# Nanobody variants against a DUF5615 domain-containing protein

The target was a DUF5615 domain-containing protein: MRFLVDAQLPPALARYLSSAGHQAEHVYDIGLAAASDRIIWNYAVSNHAAIFTKDEDFVSMVGTSADAPPIVWVRVGNIGKQALLTWIEPMMARIISEIEAGEKLIEIT

The starting nanobody, numbered sequentially rather than by an antibody scheme: QLQLVESGGGLVQAGGSMRLSCAASRNIGSYPMGWHRQAPGKQRELVAKIVFSYTNYADSVKGRFTISRDNTKNTVYLQMNSLKVEDTAVYYCAASDLLQGEDYWGQGTQVTVSS

Modelled complex:
Amino acid sequence: MRFLVDAQLPPALARYLSSAGHQAEHVYDIGLAAASDRIIWNYAVSNHAAIFTKDEDFVSMVGTSADAPPIVWVRVGNIGKQALLTWIEPMMARIISEIEAGEKLIEIT
Amino acid sequence: QLQLVESGGGLVQAGGSMRLSCAASRNIGSYPMGWHRQAPGKQRELVAKIVFSYTNYADSVKGRFTISRDNTKNTVYLQMNSLKVEDTAVYYCAASDLLQGEDYWGQGTQVTVSS
């Protein structure tokens, strides 16, 4: 599956997803770290990528477009990078299943 | 820094089995771990990797090789069954530090499969 990891999440998440057999990029890897949410959104749509983000701006945008990319909304507070990866890993099967079922907003708490 | 030391290589007859070990100098539970090999005159290739519960294998070894790890011993294993002469190579253990984006490599162990 293809993922784009937004700037509020660490590049380590993209590295984890890539190690686990996905095609994952962090916005830093593609030169979009300072880009507007619209530019990041358009990239994800064009590349058929789901977005990992902590930002609720993408969540608001889902309701405005019929061709929205899937948004994985990470609603965890400030935790370390390793704790984030350990916390996300067991949720990945559910995230993938919901995306494949056509869900456009996958909220993780 | 992470140090990796491979062991268990040697000479084995075709059709035989061998288990490689990779001892790490510290906890490896959060590191993607892998085995690579390089035969004479060829490029180094990924053989197997393990990331949490995810495993993946090169097509040439699927069904014959099994990667596993014991986090309590900081050790990764490669069980190699039904060995072929084509499996003859130097086998390297590798670890990826996801947090820093760095890779670590062992010095390698020779596996020679005789017909």
């Amino acid at each position: 599956m293809r993922f784009l990891v937004d700037a509020q999440l660490p590049p380590a998440l993209a590295r984890y997803l890539s190690s686990a057999g996905h095609q994952a990029e962090h916005v830093y890897d593609i030169g979009l770290a300072a880009a507007s949410d619209r530019i990041i959104w358009n990239y994800a749509v064009s590349n058929h990528a789901a977005i990992f983000t902590k930002d609720e701006d993408f969540v608001s945008m889902v309701g405005t477009s019929a061709d929205a990319p899937p948004i994985v909304w990470v609603r965890v507070g400030n935790i370390g990078k390793q704790a984030l990866l350990t916390w996300i890993e067991p949720m990945m099967a559910r995230i993938i299943s919901e995306i494949e079922a056509g869900e456009k907003l996958i909220e993780i708490t | 820094q992470l140090q990796l030391v491979e062991s268990g290589g040697g000479l084995v007859q075709a059709g035989g089995s061998m288990r490689l070990s990779c001892a790490a100098s510290r906890n490896i539970g959060s590191y993607p771990m892998g085995w690579h090999r390089q035969a004479p005159g060829k490029q180094r290739e990924l053989v197997a990797k393990i990331v949490f519960s995810y495993t993946n294998y090169a097509d040439s070894v699927k069904g014959r090789f099994t990667i596993s790890r014991d986090n309590t011993k900081n050790t990764v294993y490669l069980q190699m069954n039904s060995l072929k002469v084509e499996d003859t190579a130097v086998y390297y253990c590798a670890a990826s530090d996801l947090l820093q984006g760095e890779d670590y490599w062992g010095q390698g162990t020779q596996v020679t499969v005789s017909s």

All structures and binding outcomes here were predicted by computation, and none was measured in the lab.

## S30N and Y54F

The first mutant changed two of the binder's loops. In CDR1, S30 hydrogen-bonded to and rested against the target's Q82, and it became a longer asparagine. In CDR2, Y54 lay against the target's A20, and it lost its hydroxyl to become phenylalanine.

Predicted binding was greatly reduced from that of the starting design. The mutant could not be placed reliably on the target, so there were no new contacts to show which change was responsible.

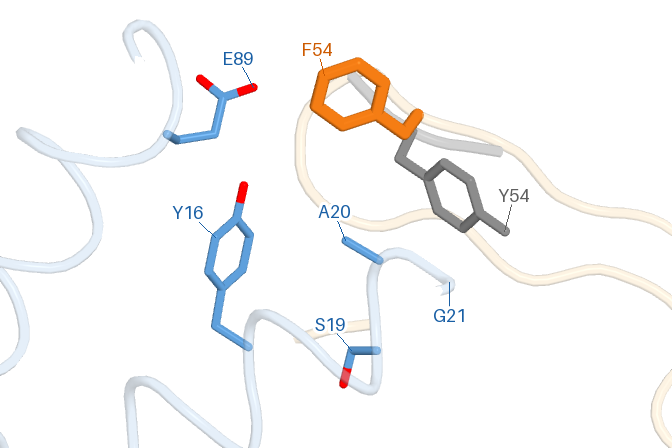
Y54F laid onto the earlier design's pose, with the old side chain in gray, the new one in orange and target residues, including S19, A20 and G21, in blue. Here and below, any dashes link polar atoms that lie close in one sampled model; some don't hold up in repeat predictions, and the text doesn't count them.

## F52G and Y54R

Both changes replaced aromatic residues in CDR2. F52, which pressed against the target's Y16 and E89, became glycine, and Y54, next to the target's A20, became arginine.

This mutant came out far behind in the prediction, with no dependable binding position. Glycine has no side chain to fill the space of a ring, and arginine brings a charge to a small nonpolar neighbor, so either change could have spoiled the packing.

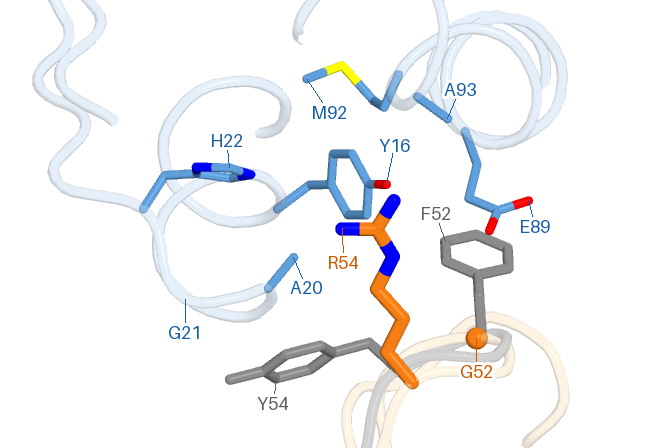
F52G and Y54R laid onto the earlier design's pose, near the target's Y16, A20 and E89.

## K49M

The binder's K49, in CDR2, donated a hydrogen bond to the backbone of the target's S19. Methionine offered a similarly long, flexible side chain without the charged amino group.

The single change was far inferior by the score and left the complex uncertain. S19 lies near the end of a helix, where backbone carbonyls often need a partner. Lysine can supply one and methionine cannot, which probably explains the loss.

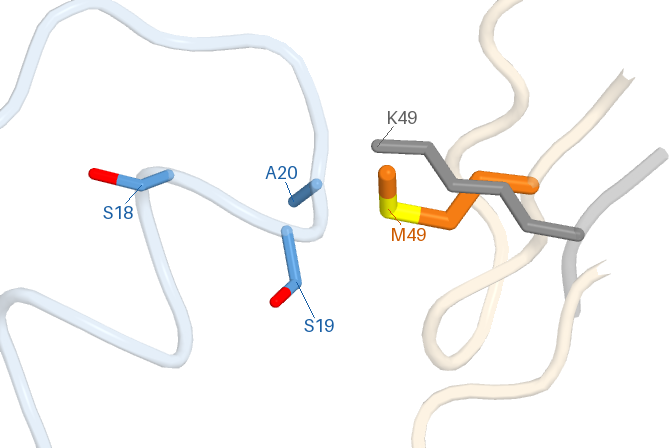
K49M beside the target's S18, S19 and A20.

## Y54R and L98T

Arginine again replaced Y54, the binder's contact with target A20, this time alongside threonine at position 98 in CDR3. The original L98 nestled against the target's R15, Y16 and L85, while its backbone hydrogen-bonded to R15.

The pair sharply reduced predicted binding, and no trustworthy pose emerged. Threonine is shorter and more polar than leucine and may have covered that patch poorly, though its effect could not be separated from the arginine's.

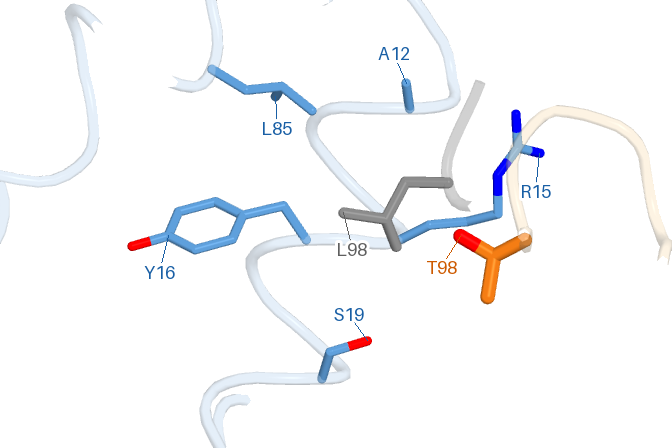
L98T laid onto the earlier design's pose, among the target's R15, Y16 and L85.

## Y54F and L99Y

Here Y54, beside the target's A20, became phenylalanine, and L99 in CDR3 became tyrosine. That leucine had leaned on the target's K81 and Q82, with a hydrogen bond from its backbone to R15.

In the prediction, the mutant fell far behind the starting design. Its placement was too uncertain to yield contacts. A rigid ring might have fitted badly in the leucine's space, but the missing hydroxyl at position 54 could also have contributed.

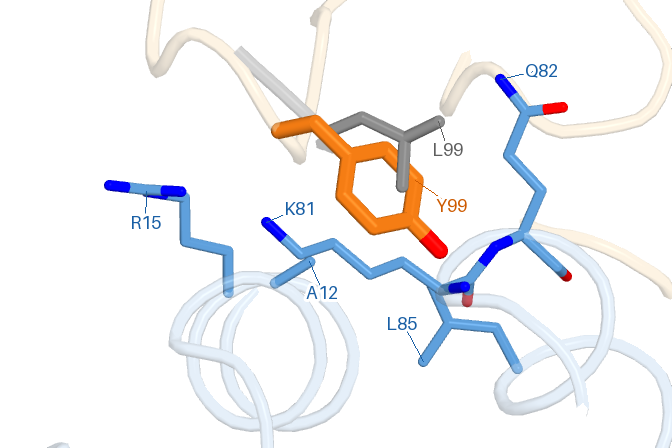
L99Y with the target's R15, K81, Q82 and L85.

## Y54S

This change acted alone on the binder's Y54, whose side chain met the target's A20. Serine kept a hydroxyl but dropped the ring.

Predicted binding was much reduced, and the nanobody had no clear position on the target. A hydroxyl on a short side chain was apparently no substitute for tyrosine's reach and broad surface.

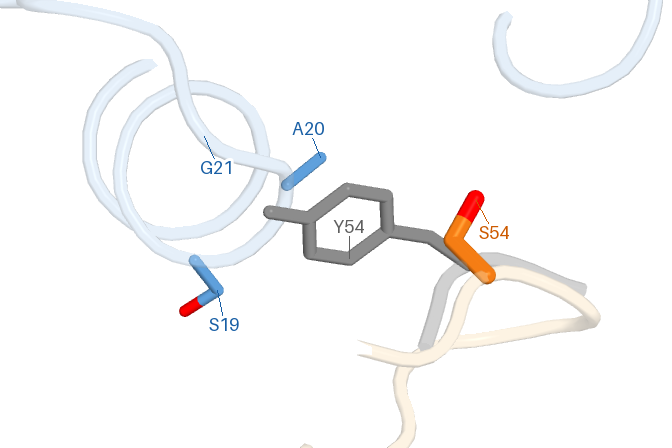
Y54S laid onto the earlier design's pose, by the target's S19, A20 and G21.

## V51L and L98Y

Two nonpolar binder residues grew larger. V51 in CDR2, which touched the target's Y16 and S19, became leucine. L98, seated against the target's R15, Y16 and L85, became tyrosine.

By the score, the result was far inferior, and the starting design remained the best design so far. No reliable complex was modelled. Both positions faced the same target helix, so crowding at either one is a plausible cause.

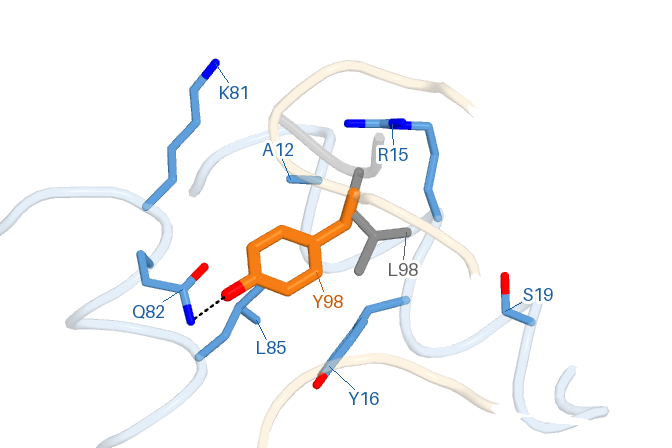
L98Y surrounded by target residues including R15, Y16, S19 and L85.

## S30T and G101A

Each change added a methyl group to the binder. S30, the hydrogen-bond partner of the target's Q82, became threonine. G101 in CDR3, which only grazed the target's R15, became alanine.

Predicted binding improved, and both changes were carried forward in the new best design so far. T30 still lay against Q82 but without the hydrogen bond, and A101 now rested on R15. The binder's F52 also gained contact with the target's L85 and T86. Better packing seems to have outweighed the lost bond, although neither change could be credited alone.

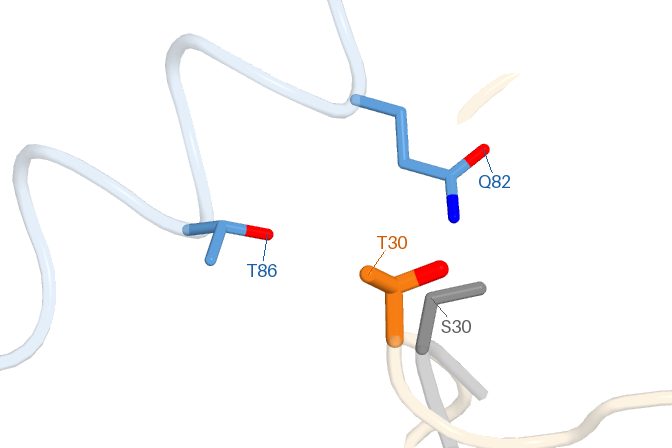
S30T next to the target's Q82 and T86.

## A101V

The binder's new A101, resting on the target's R15, was enlarged to valine.

This mutant came out behind in the prediction, so alanine stayed. V101 still touched R15, but the binder's L98 lost its contact with the target's L85. The branched side chain may have nudged CDR3 enough to loosen packing a few residues away.

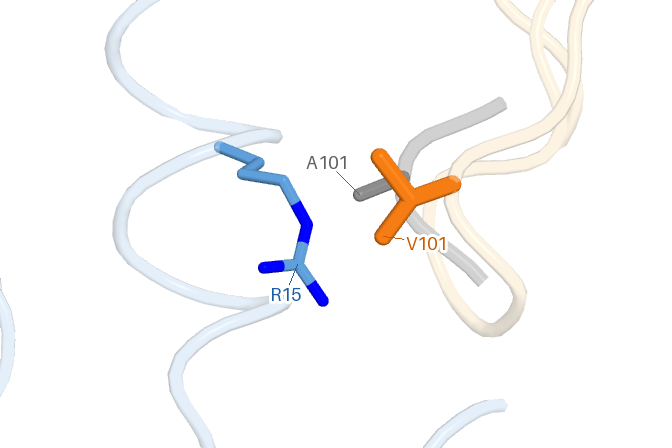
A101V alongside the target's R15.

## L98V and A101D

Within CDR3, L98 was shortened to valine and A101 became aspartate. Both had touched the target's R15, and the leucine also reached Y16 and L85.

Predicted binding was heavily reduced relative to the best design so far, with no credible pose to inspect. Aspartate can pair with arginine, but only when the geometry allows. It may have suited this spot poorly, or valine may have been too short to span the leucine's patch.

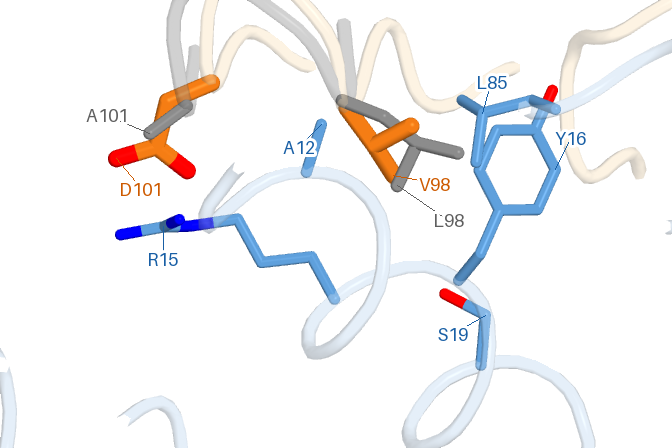
L98V and A101D near the target's R15, Y16 and L85.

## L98A and A101Q

At the same binder positions, alanine replaced the leucine that lay across the target's R15, Y16 and L85, and glutamine replaced the alanine beside R15.

The mutant finished far behind in the prediction, and its position on the target was unresolved. Removing most of the leucine's nonpolar surface is a likely cause, though the longer glutamine could also have disturbed the loop.

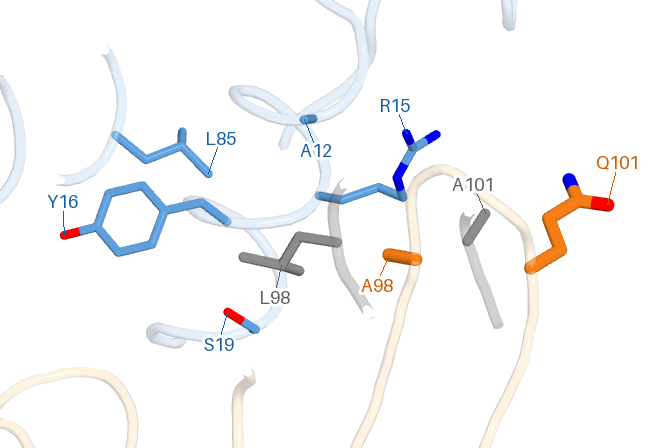
L98A and A101Q laid onto the earlier design's pose, with the target's R15, Y16 and L85.

## L98N and A101V

Asparagine, close to leucine in size but polar, took the place of the binder's L98 against target R15, Y16 and L85. Valine replaced A101, another neighbor of R15.

This combination was far inferior by the score and gave no dependable structure. A101V alone had cost less and kept a defined pose, so the further loss pointed to L98N. Position 98 probably needs nonpolar character as well as a suitable size.

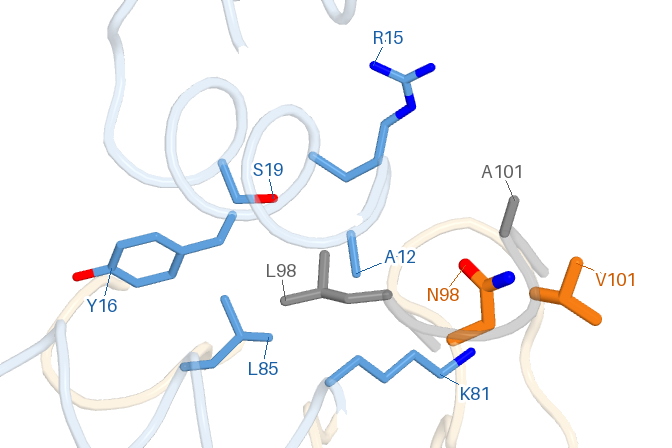
L98N and A101V with target residues including R15, Y16, K81 and L85.

## Y54L

Back in CDR2, the tyrosine lying against the target's A20 became leucine, which is nonpolar but has no ring.

The change greatly reduced predicted binding and left the binder's placement in doubt. Together with Y54S, it suggested that neither a hydroxyl nor a greasy side chain was enough here, and that the flat aromatic shape mattered.

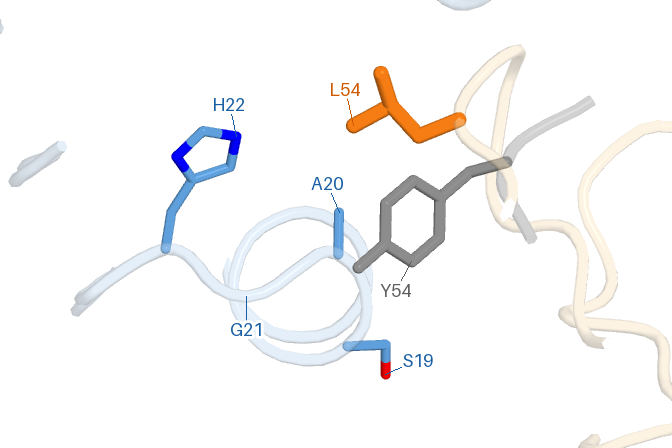
Y54L close to the target's S19, A20, G21 and H22.

## P32E

In CDR1, P32 sat against the target's S19. It became glutamate, which is more flexible and can accept hydrogen bonds through its side chain.

The mutant came out ahead in the prediction and became the best design so far. E32 hydrogen-bonded to S19. Elsewhere, the binder's V51 gained contact with target A20, and the backbone of L99 formed a hydrogen bond to target K81. Giving the serine a polar partner probably helped, and removing proline may also have let the interface settle.

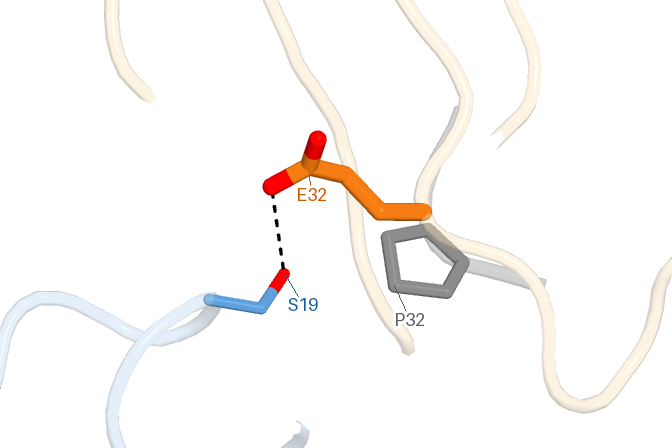
P32E and the target's S19.

## S53Y and L99W

Large aromatic residues entered two binder loops. S53 in CDR2, which hydrogen-bonded to the target's E89, became tyrosine. L99 became tryptophan, having touched the target's K81 and Q82 and bonded through its backbone to R15 and K81.

Predicted binding was steeply reduced, and no reliable arrangement appeared. Tyrosine holds its hydroxyl much farther out than serine does, and tryptophan needs more room than leucine. Either could have disrupted those hydrogen bonds.

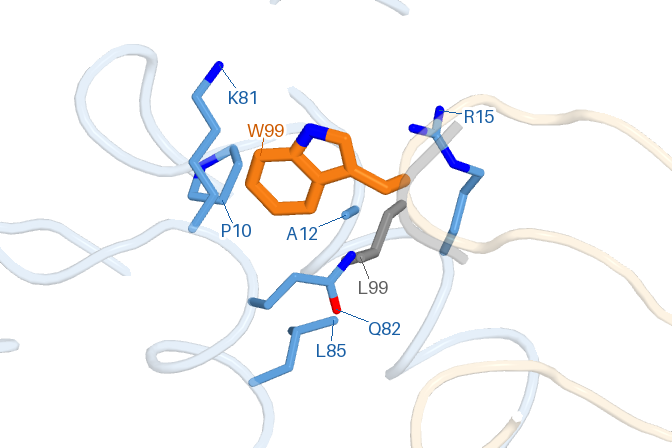
L99W amid the target's R15, K81, Q82 and L85.

## F52M and L99Q

By now the binder's F52 bridged the target's Y16, L85, T86 and E89, and it was changed to methionine. L99, against the target's K81 and Q82, became glutamine.

The pair landed far behind in the prediction, without a pose firm enough to interpret. One change removed a ring and the other made a nonpolar contact polar, so packing may have suffered at both sites.

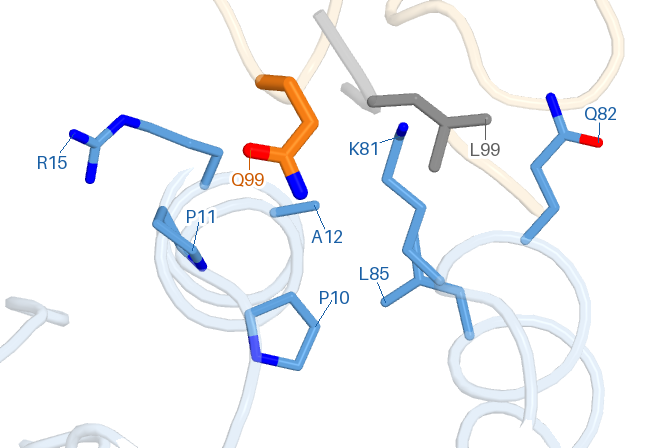
L99Q with nearby target residues, including R15, K81 and Q82.

## E32D

The binder's E32, hydrogen-bonded to the target's S19, was shortened by one carbon to aspartate.

Predicted binding was essentially unchanged, and glutamate was retained. D32 kept the hydrogen bond and also nestled against S19, while the backbone of the binder's S53 gained a hydrogen bond to target E89. Those additions brought no clear benefit, and either acidic residue seemed able to serve the serine.

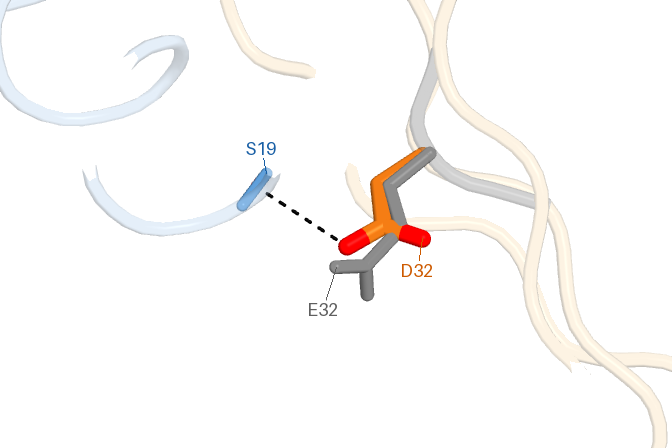
E32D beside the target's S19.

## F52M and Y54F

In CDR2, methionine replaced F52, which contacted the target's Y16, L85, T86 and E89. Phenylalanine replaced Y54, next to the target's A20.

The mutant was inferior by the score and was not kept. M52 still reached Y16, L85 and E89 but missed T86, and F54 stayed against A20. The lost T86 contact or the missing hydroxyl could explain the decline.

Both changes had appeared earlier in mutants that fared much worse. That cast suspicion on their former partners, L99Q, S30N and L99Y, although the last two were tested on a different parent design.

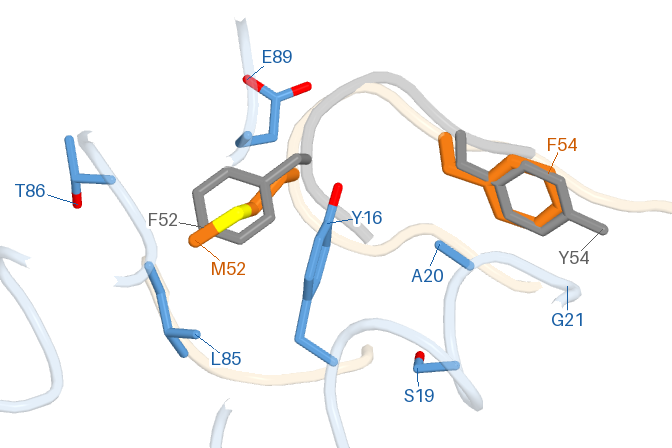
F52M and Y54F with the target's Y16, A20, L85, T86 and E89.

## S96F and Q100D

In CDR3, S96 had no consistent contact with the target and became phenylalanine. Q100, which only brushed the target's R15, became aspartate.

Predicted binding improved, and both changes were kept. F96 lay against R15, and D100 formed a salt bridge with the target's K81. Aromatic rings pack well on arginine, and a negative charge complements lysine, so both contacts plausibly helped, though neither change was tested alone.

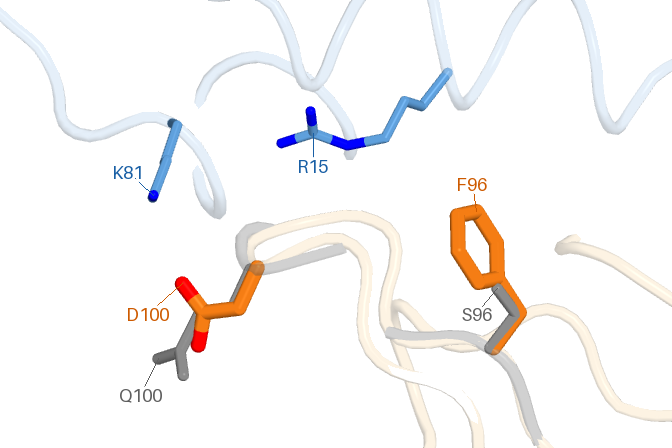
S96F and Q100D with the target's R15 and K81.

## The final design

The best design overall carried S30T, P32E, S96F, Q100D and G101A. It came out far ahead of the start in the prediction, and its interface was modelled with confidence.

Final sequence: QLQLVESGGGLVQAGGSMRLSCAASRNIGTYEMGWHRQAPGKQRELVAKIVFSYTNYADSVKGRFTISRDNTKNTVYLQMNSLKVEDTAVYYCAAFDLLDAEDYWGQGTQVTVSS

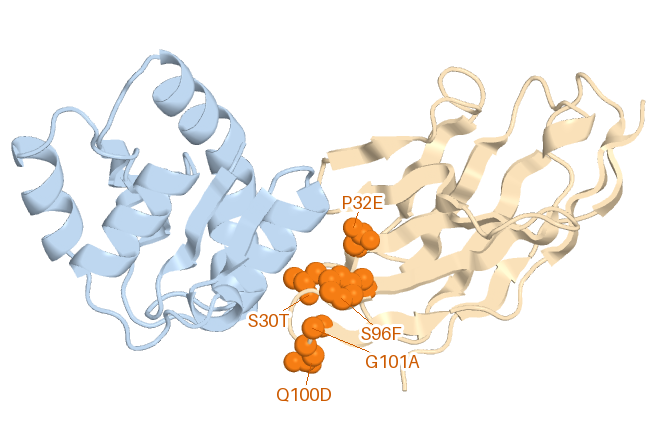
The whole final complex, with the target in pale blue, the binder in pale orange and the side chains that differ from the start as orange spheres.

## What this target wants from a binder

The predictions favored a core of well-fitted nonpolar side chains across the target's helices. The binder's F52 and L98 shared the target's Y16 and L85, V51 and the aromatic Y54 covered A20, and L99 lay along K81 and Q82. Hydrogen bonds framed this core, running from the binder's K49 to the backbone of target S19, from S53 to target E89, and from the CDR3 backbone to target R15 and K81.

Around that core, the predictions favored an acidic residue at binder position 32 to meet S19, with glutamate and aspartate about equal. They also favored two pairs of binder residues: the small T30 and A101, against target Q82 and R15, and the aromatic F96 with the acidic D100, against target R15 and K81.

The clearest things to avoid in the binder were losing the amino group at position 49, losing the ring at 54 and enlarging alanine to valine at 101. Every mutant that altered V51, F52, S53, L98 or L99 also fell behind, though always with a second change present. Predicted binding was best when those core residues stayed in place and lightly engaged positions nearby gained side chains suited to their target neighbors.